The starting design is an antibody Fv that sits against a Pseudomonadota protein annotated as Pathogenicity locus, reaching it mainly through CDR-H3, CDR-L1 and CDR-L3. All structures and binding outcomes here are computational predictions, and none comes from an assay.

Target, possibly a single domain of the protein: MAFSESERQRLLALKGVGETVIARLEQAGYGSLNALAGADPARICAQVAGMLRASCWGNSPQARAAISAIVGLANTTSHPP

Starting design: VH: QVQLVQSGAEVKKPGASVKVSCKASGYTFTDFSMNWMRQAPGQGLEWMGWINAYDGKTTYADKFQGRVTFTLDTSISTAYMELSRLRSDDTAVYYCARDPDDPEVFAFEYWGQGTLVTVSS VL: DVVMTQSPLSLPVTLGQPASISCRSSQSLDDGYGLNYLHWYLQKPGQSPQLLIYLASNRASGVPDRFSGSGSGTDFTLKISRVEAEDVGVYYCMQSLQPPFTFGQGTKLEIK

Folding the sequences together gives this model.
Amino acid sequence: MAFSESERQRLLALKGVGETVIARLEQAGYGSLNALAGADPARICAQVAGMLRASCWGNSPQARAAISAIVGLANTTSHPP
Amino acid sequence: QVQLVQSGAEVKKPGASVKVSCKASGYTFTDFSMNWMRQAPGQGLEWMGWINAYDGKTTYADKFQGRVTFTLDTSISTAYMELSRLRSDDTAVYYCARDPDDPEVFAFEYWGQGTLVTVSS
Amino acid sequence: DVVMTQSPLSLPVTLGQPASISCRSSQSLDDGYGLNYLHWYLQKPGQSPQLLIYLASNRASGVPDRFSGSGSGTDFTLKISRVEAEDVGVYYCMQSLQPPFTFGQGTKLEIK
């Protein structure tokens, strides 16, 4: 399950969002901006951290900020003009 | 262009404290964490902890918990490490280091030049 | 804490010959999805450490392609295909899967 190429390019334009952050979302089962609209960034971060053995991801302020930016994009995209 | 410039060498007596500075340039200081390591003469590297320059949150290695304090002055893009109740086995070169741009990596891409702290009676 | 064990600790090498350094961790460094949080540094005499390899196999910026990293789980290797005089120094592996981040003891590479 993967983001469309169009969505991927929009995600990659966000500060702190690279291929690995996008892969974490896909691994957690998120494959579209629609799926992230209205989501709680803290809860997504907890979900991603819980599926990983790497505890540093869960304590990364940059990773938390990246998820917040992605949810912000999803919120604006779910209400197109 | 990313540069970390540390304060000069220090000589201290046991029981004293030392505060090492690390001045950053060439990037947005508050976007990254700052890590601190040390290296005793002839020995390997030891991670002391990190501070998030955006929100000031700290993580200390258990060995240093209670003796080390990381602080920031974001107005001059500078991180500080203070180690208290010094003993002779704290003699080491102390380094600051910054992560790569990729938030997943957790490695040390940029290092300060090191600050020798000598603790002797 | 994750214990990192390097071998050999001393590595004399003839110029132009290959070199190989092993790093073993006390627990897997795989995050469950194939990323291994293992990094390699070189500390040349009198200098700060410099990052060579990150996430087991990626060369850091400016690192020559004669350096390569491989391995996964608990066993990792740094290889230098042809040793040059500028490669002299101490090589450290480091894990950053879990705090505290821990380094291997170091491998001193020198020209014999």

Binder residues are marked HC for the heavy chain or LC for the light chain, and unmarked residues belong to the target. Numbering is sequential along each chain, with no antibody scheme applied.

In CDR-H3, HC P103 rests on V21 and Q62. HC E104 lies against T20, forms a salt bridge with R24 and hydrogen-bonds to W57, while HC F106 covers C56, W57 and S60. HC N52 meets P61 from CDR-H2. In CDR-L1, LC D30 and LC D31 hydrogen-bond to R53, LC D31 also pairs with R24, and LC Y33 lies across Q27, M51 and L52. LC Y37, LC L97, LC P99 and LC F101 line the target loop from A54 to C56. Each round is compared with the template, the best design so far, which at first is this one.

Round 1 tries HC F29L + HC F108L, and the predicted effect on affinity is detrimental. Neither phenylalanine has a lasting contact with the target, and the variant cannot be placed on it reliably. The rings may support CDR-H1 and CDR-H3 from within the antibody, but the contacts do not explain the loss or show which substitution causes it.

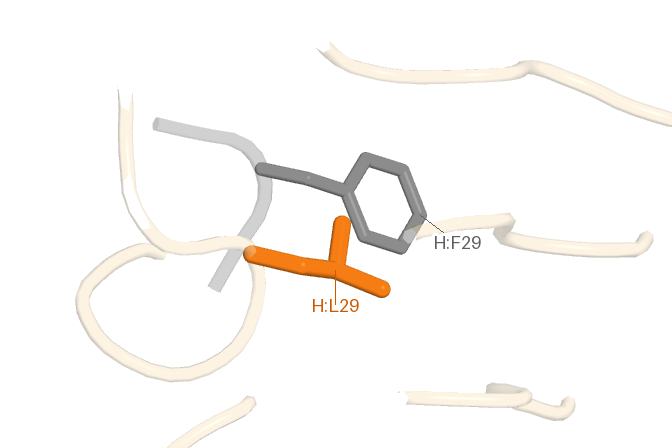
HC F29L, with no target residue near enough to draw; close-ups show the old side chain in gray, the new one in orange and any target residues in blue. These views use one predicted model apiece and draw its polar contacts as dashes; the description keeps to bonds found in a majority of the models.

In round 2, the modelled grip of the LC D30E variant on the target loosens. The aspartate takes part in a backbone hydrogen bond with R53, whereas the glutamate variant has no dependable binding geometry. Since the charge is unchanged, the extra methylene may be what sits poorly in this part of CDR-L1.

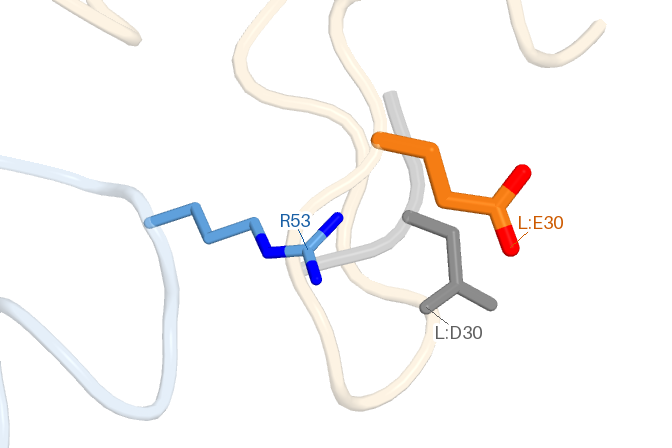
LC D30E beside target residue R53.

Round 3 brings LC L97I, which is predicted to have little effect on binding. Isoleucine keeps the leucine's contact with A54 but loses the main-chain hydrogen bond to S55. Elsewhere, HC D31 gains a main-chain bond with Q62, which may offset that loss. The template keeps its leucine.

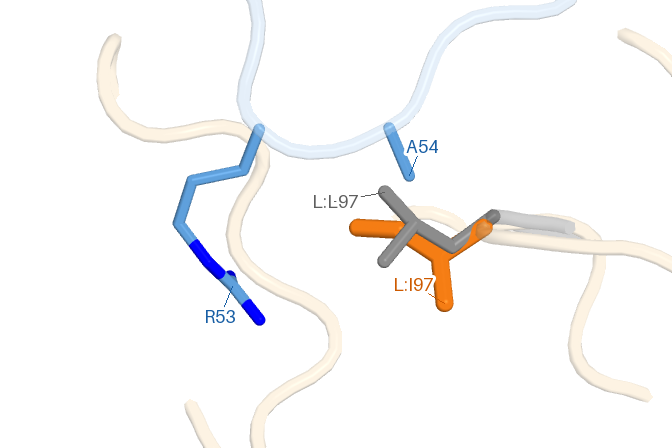
LC L97I with target residues R53 and A54.

For HC F32H, in round 4, the expected effect on affinity is unfavorable. This CDR-H1 phenylalanine only grazes Q62, and with histidine no trustworthy complex emerges. So faint a contact explains little, though a smaller, more polar ring might support the surrounding loops less well.

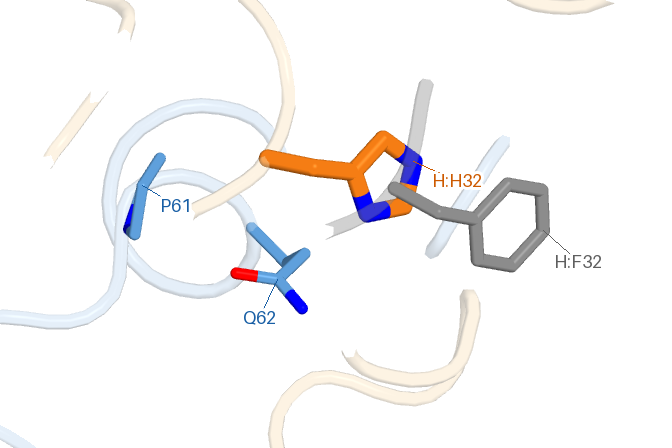
HC F32H near target residues P61 and Q62.

The computed grip of the LC L35I variant in round 5 neither tightens nor loosens appreciably. Leucine at this CDR-L1 position brushes T20 and R24 on a target helix, and isoleucine brushes only R24. Rearranging a side chain of the same size seems to matter little when neither shape lies firmly on the helix. The starting design remains the template.

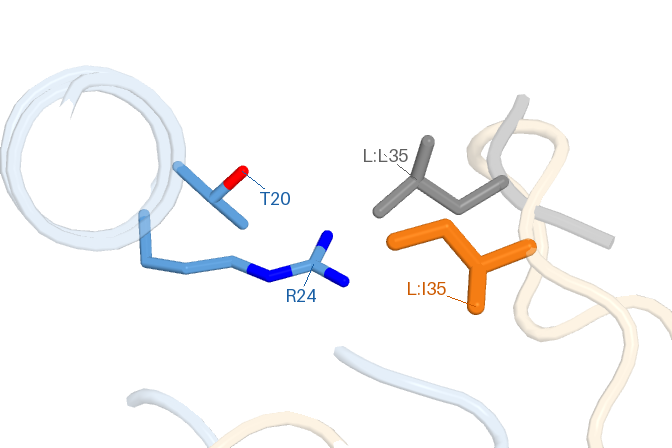
LC L35I facing target residues T20 and R24.

In round 6, HC D99T + HC P103V is predicted to improve binding. HC D99 hardly reaches Q62, but the threonine hydrogen-bonds to it. HC V103 retains the proline's contacts with V21 and Q62 and adds W57 and A63. HC D101 also gains a backbone hydrogen bond to Q62, and LC L97 picks up R53, while LC P99 eases away from C56.

A neutral hydroxyl is a good partner for a glutamine, and replacing proline frees the backbone while keeping a nonpolar side chain. Either could help CDR-H3 settle around Q62, and their shares cannot be separated. Both substitutions enter the template.

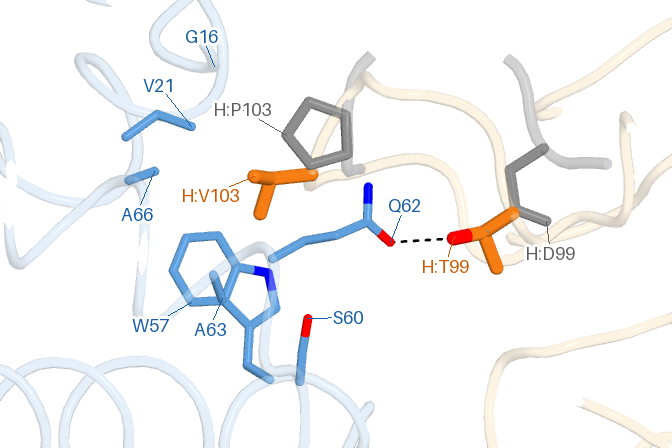
HC D99T + HC P103V among target residues including V21, W57, Q62 and A63.

Round 7 pairs HC F32V + LC P99D, with a detrimental effect on predicted affinity. In the template, HC F32 now rests against Q62, and LC P99 skims S55 and C56. The variant's placement is too uncertain to read contacts from. Removing the aromatic ring could be costly, as could exchanging a rigid CDR-L3 proline for a charge, and neither substitution is kept.

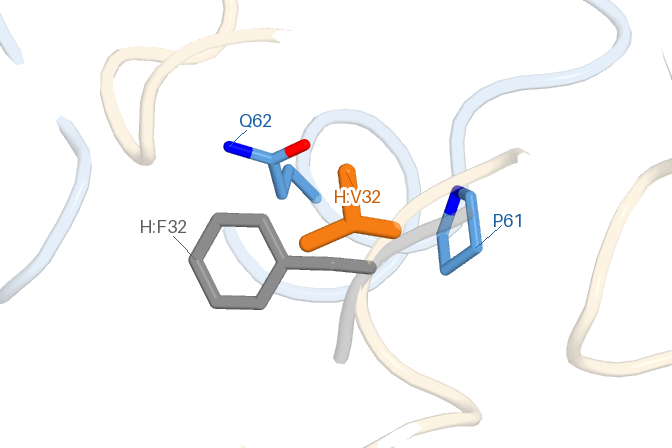
HC F32V with target residues P61 and Q62.

With LC Y33V in round 8, the modelled grip loosens sharply. The tyrosine spans Q27, M51 and L52, and the valine variant finds no convincing position on the target. A short, branched side chain probably cannot cover that partly nonpolar patch, on which this template seems to rely heavily.

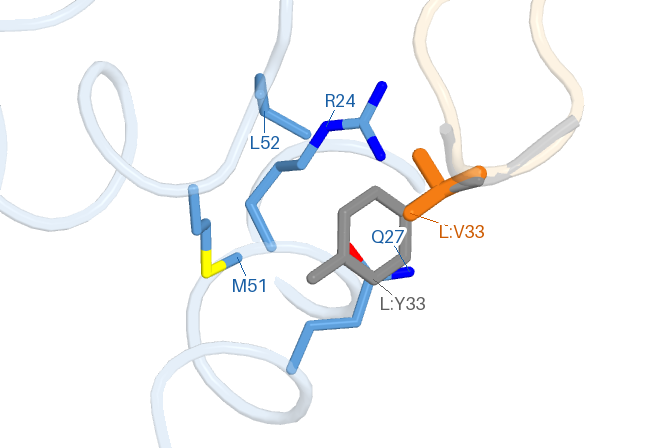
LC Y33V opposite target residues R24, Q27, M51 and L52.

HC D102N, in round 9, appears in the prediction to improve binding. The aspartate makes only glancing contact with Q62. Asparagine instead lies against G16 and V17 and hydrogen-bonds to their backbone, drawing another target loop into the interface. Its amide can donate hydrogen bonds to backbone carbonyls, which a charged carboxylate cannot, and this is a likely reason for the gain.

The neighbors shift as well. HC V103 trades its packing against W57 and Q62 for a backbone hydrogen bond to Q62, HC E104 settles against Q62 and A63, and HC W50 loses its contact with C56. HC D102N is carried forward.

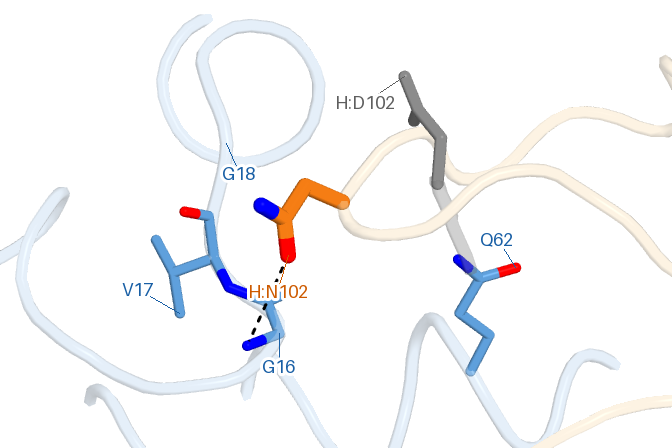
HC D102N with target residues G16, V17, G18 and Q62.

Round 10 tests HC F32L, and the computed effect on affinity is strongly detrimental. Leucine touches Q62 just as phenylalanine does. LC Q98 loses a hydrogen bond to the R53 backbone and HC E104 gains contact with T20 and V21, changes that hardly account for so large a drop. Taken with the histidine and valine variants, the result suggests that this position needs the size and flat, nonpolar shape of a phenyl ring.

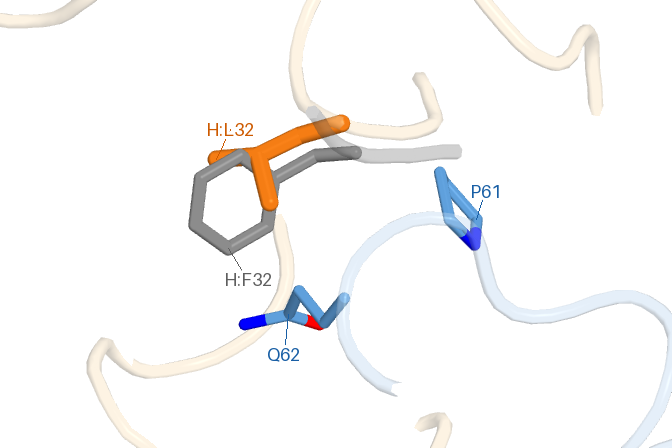
HC F32L beside target residues P61 and Q62.

In round 11, the predicted hold of the LC L97A variant weakens. Leucine lies against R53 and A54 and makes backbone hydrogen bonds with S55, while alanine only skims A54 and S55. Across the interface, HC N102 loses V17, HC E104 loses Q62 and HC V103 loses its bond to Q62, although CDR-H3 gains some other packing. Since isoleucine is tolerated in the starting design, side-chain bulk may be what seats CDR-L3 on this loop.

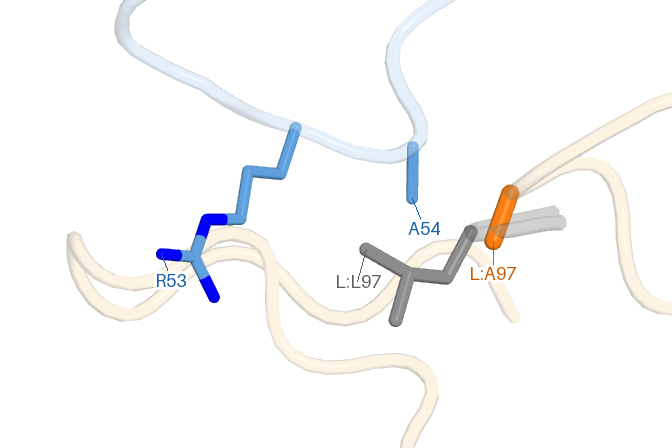
LC L97A next to target residues R53 and A54.

Round 12 introduces LC L35F, which is expected to improve binding. Leucine in this template packs against R24 alone, and phenylalanine reaches both T20 and R24. The larger, flat ring plausibly covers the threonine methyl and the long arginine side chain, one helical turn apart, in a way that neither leucine nor isoleucine can. The gain comes even though LC L97 and LC Q98 give up packing and a hydrogen bond, respectively, at R53. LC F35 joins the template.

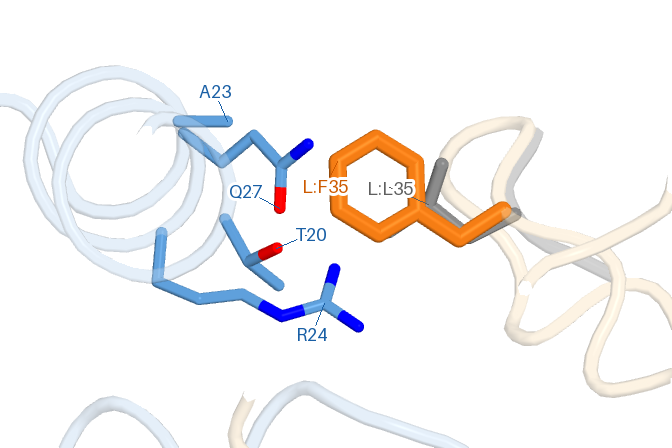
LC L35F alongside target residues T20, A23, R24 and Q27.

Round 13 applies LC Y33V to the updated template, and essentially no effect on affinity is expected. Valine keeps Q27 but loses M51 and L52, while HC E104 gains T20 and V21 and LC L97 regains R53. The same substitution is very costly in round 8, before HC D102N and LC L35F are present, so their added contacts may make the binder less dependent on the tyrosine. With no gain from valine, LC Y33 stays.

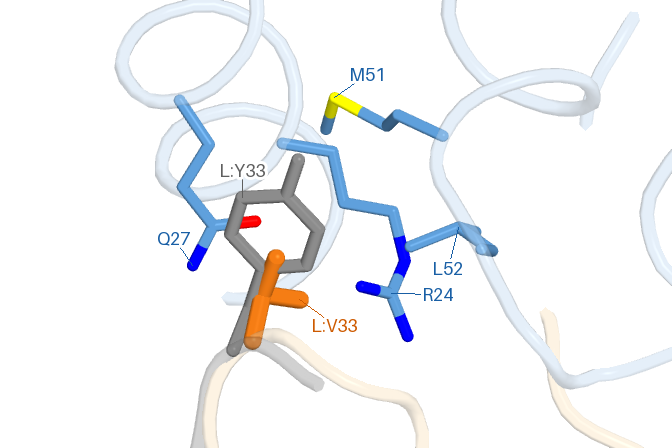
LC Y33V with target residues R24, Q27, M51 and L52.

The modelled grip of the HC P100S + HC F108L variant in round 14 loosens greatly. Serine preserves the proline's backbone hydrogen bond to Q62, and HC position 108 has no persistent target contact with either side chain. The losses lie between them in the loop, where HC N102 no longer rests on V17 and HC E104 loses its bond to the V21 backbone. A change in CDR-H3 shape or stiffness is a reasonable inference. HC F108L also features in round 1, but neither round isolates it.

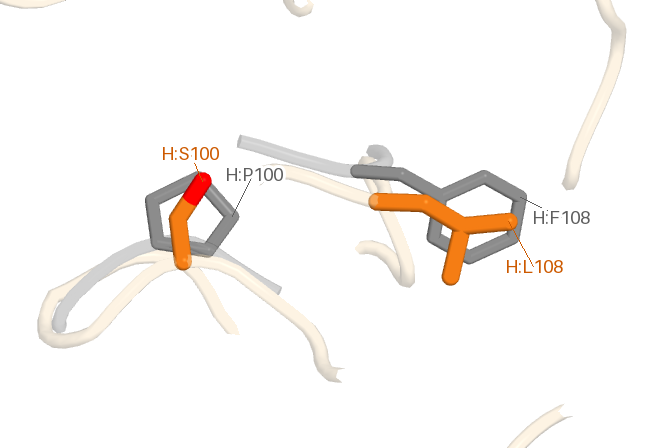
HC P100S + HC F108L, with no target residue near enough to draw.

In round 15, LC Q98E appears to leave predicted binding about where it is. The glutamine sits at the fringe of R53 and S55, and glutamate makes no sustained contact, so the new negative charge finds no salt bridge with the nearby arginine. LC S28 gains a backbone hydrogen bond to R53, without a clear net benefit. The template is unchanged.

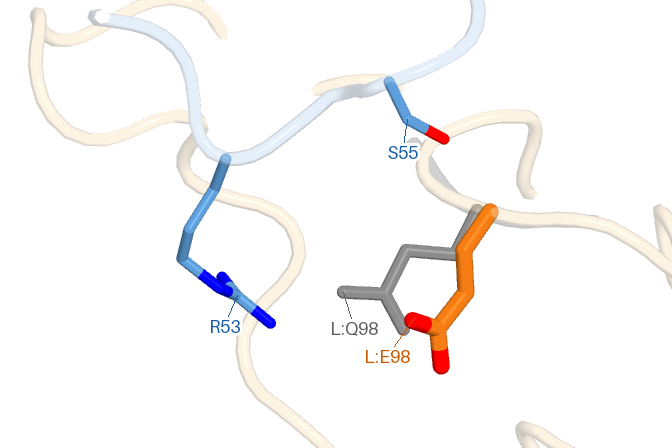
LC Q98E near target residues R53 and S55.

Round 16 combines HC V103P + LC F35I, and the predicted effect on affinity is severely detrimental. The restored proline touches G16, V21, Q62 and A63 but lacks the valine's backbone hydrogen bond to Q62. Isoleucine loses T20 and only grazes R24. HC N102 stops packing against G16 and V17, and HC E104 exchanges its bond to the V21 backbone for its starting interactions with T20, R24 and W57.

Proline has no backbone NH and may push the loop toward its earlier arrangement, while isoleucine leaves the helix less covered. Either substitution could drive the loss, and the regained salt bridge with R24 does not make up for it.

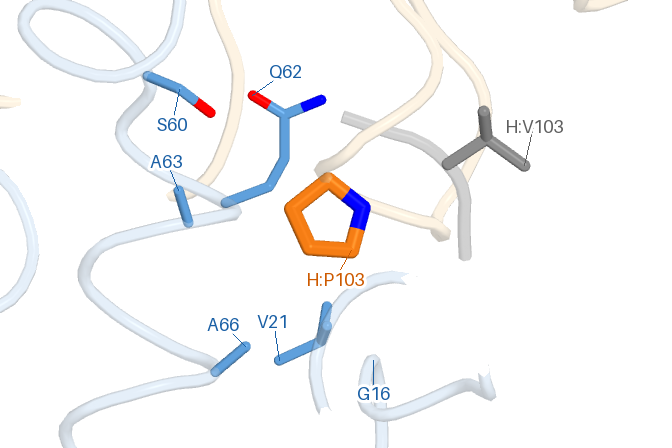
HC V103P, with the old binder laid onto the new pose, among target residues including G16, V21, Q62 and A63.

With HC S33H in round 17, the computed grip slackens. Serine lightly touches N59 and P61, and histidine makes fuller contact with S60 and P61. However, HC W50 loses N59, HC E104 loses its bond to the V21 backbone and LC F35 loses T20. The bulkier residue may act as a wedge, gaining local contact while tilting the target away from other parts of the binder.

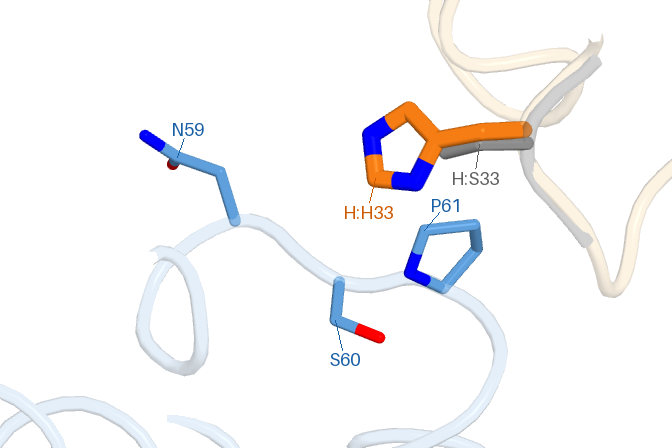
HC S33H facing target residues N59, S60 and P61.

HC A107G, in round 18, is predicted to impair binding severely. The alanine has no stable contact with the target, and the glycine variant yields no reliable bound arrangement, so contacts offer no explanation. Removing the methyl group may make CDR-H3 more flexible right beside HC F106, which meets C56.

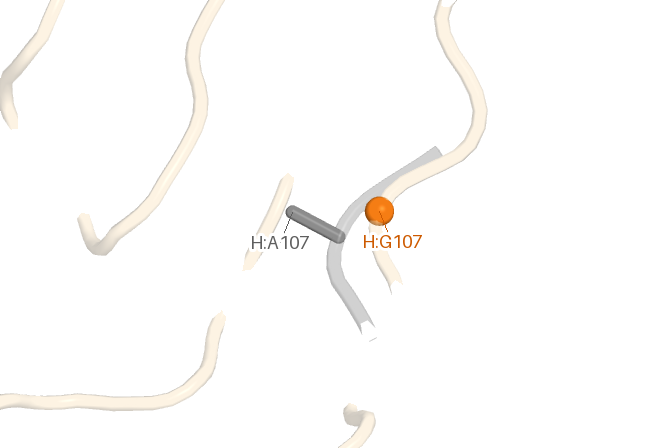
HC A107G, with no target residue close enough to be shown.

The best design overall is the template from round 12, carrying HC D99T + HC D102N + HC P103V + LC L35F. It is predicted to bind far better than the starting design, and confidence in its modelled interface is moderate.

Final design: VH: QVQLVQSGAEVKKPGASVKVSCKASGYTFTDFSMNWMRQAPGQGLEWMGWINAYDGKTTYADKFQGRVTFTLDTSISTAYMELSRLRSDDTAVYYCARTPDNVEVFAFEYWGQGTLVTVSS VL: DVVMTQSPLSLPVTLGQPASISCRSSQSLDDGYGFNYLHWYLQKPGQSPQLLIYLASNRASGVPDRFSGSGSGTDFTLKISRVEAEDVGVYYCMQSLQPPFTFGQGTKLEIK

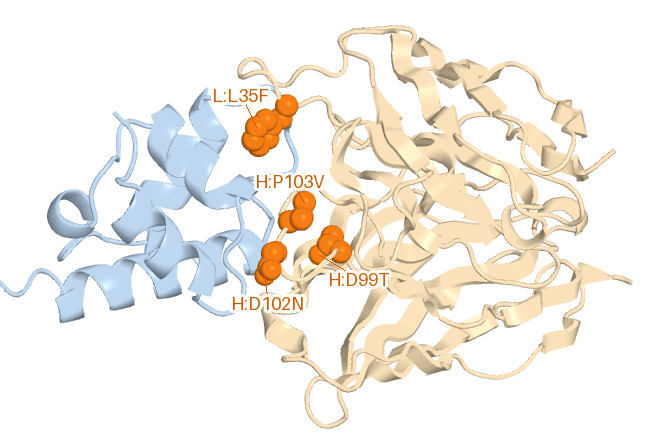
The whole final complex, with the target in pale blue, the binder in pale orange and the side chains that differ from the start as orange spheres.

Against this target, the predictions favor a CDR-H3 that surrounds Q62 with hydrogen bonds, here from HC T99 and through backbone bonds involving HC P100, HC D101 and HC V103. Threonine at HC 99 and valine at HC 103 are supported as a pair. HC 102 is best served by a neutral amide that can donate to the backbone around G16 and V17. HC E104 then bonds to the V21 backbone and lies against W57, Q62 and A63, while the rings of HC F106 and LC F101 meet C56, although no alternatives are tested at these three positions. Near P61 and Q62, the predictions prefer phenylalanine at HC 32 and the small serine at HC 33.

On the light chain, they favor an aromatic ring at LC 35 over T20 and R24, a bulky aliphatic residue at LC 97 against A54, and aspartate over glutamate at LC 30. LC D31 and LC Y37, also never varied, give R24 its polar partners. Tyrosine is the safer choice at LC 33, since valine is tolerated only in the later template.

The changes to avoid, on these predictions, are replacing HC F32, adding bulk at HC 33, trimming LC L97 to alanine, and restoring proline at HC 103 while removing the ring at LC 35. Residues that may shape the loops deserve the same care: every variant that alters HC F29, HC P100, HC A107 or HC F108, alone or in a pair, is predicted to bind less well.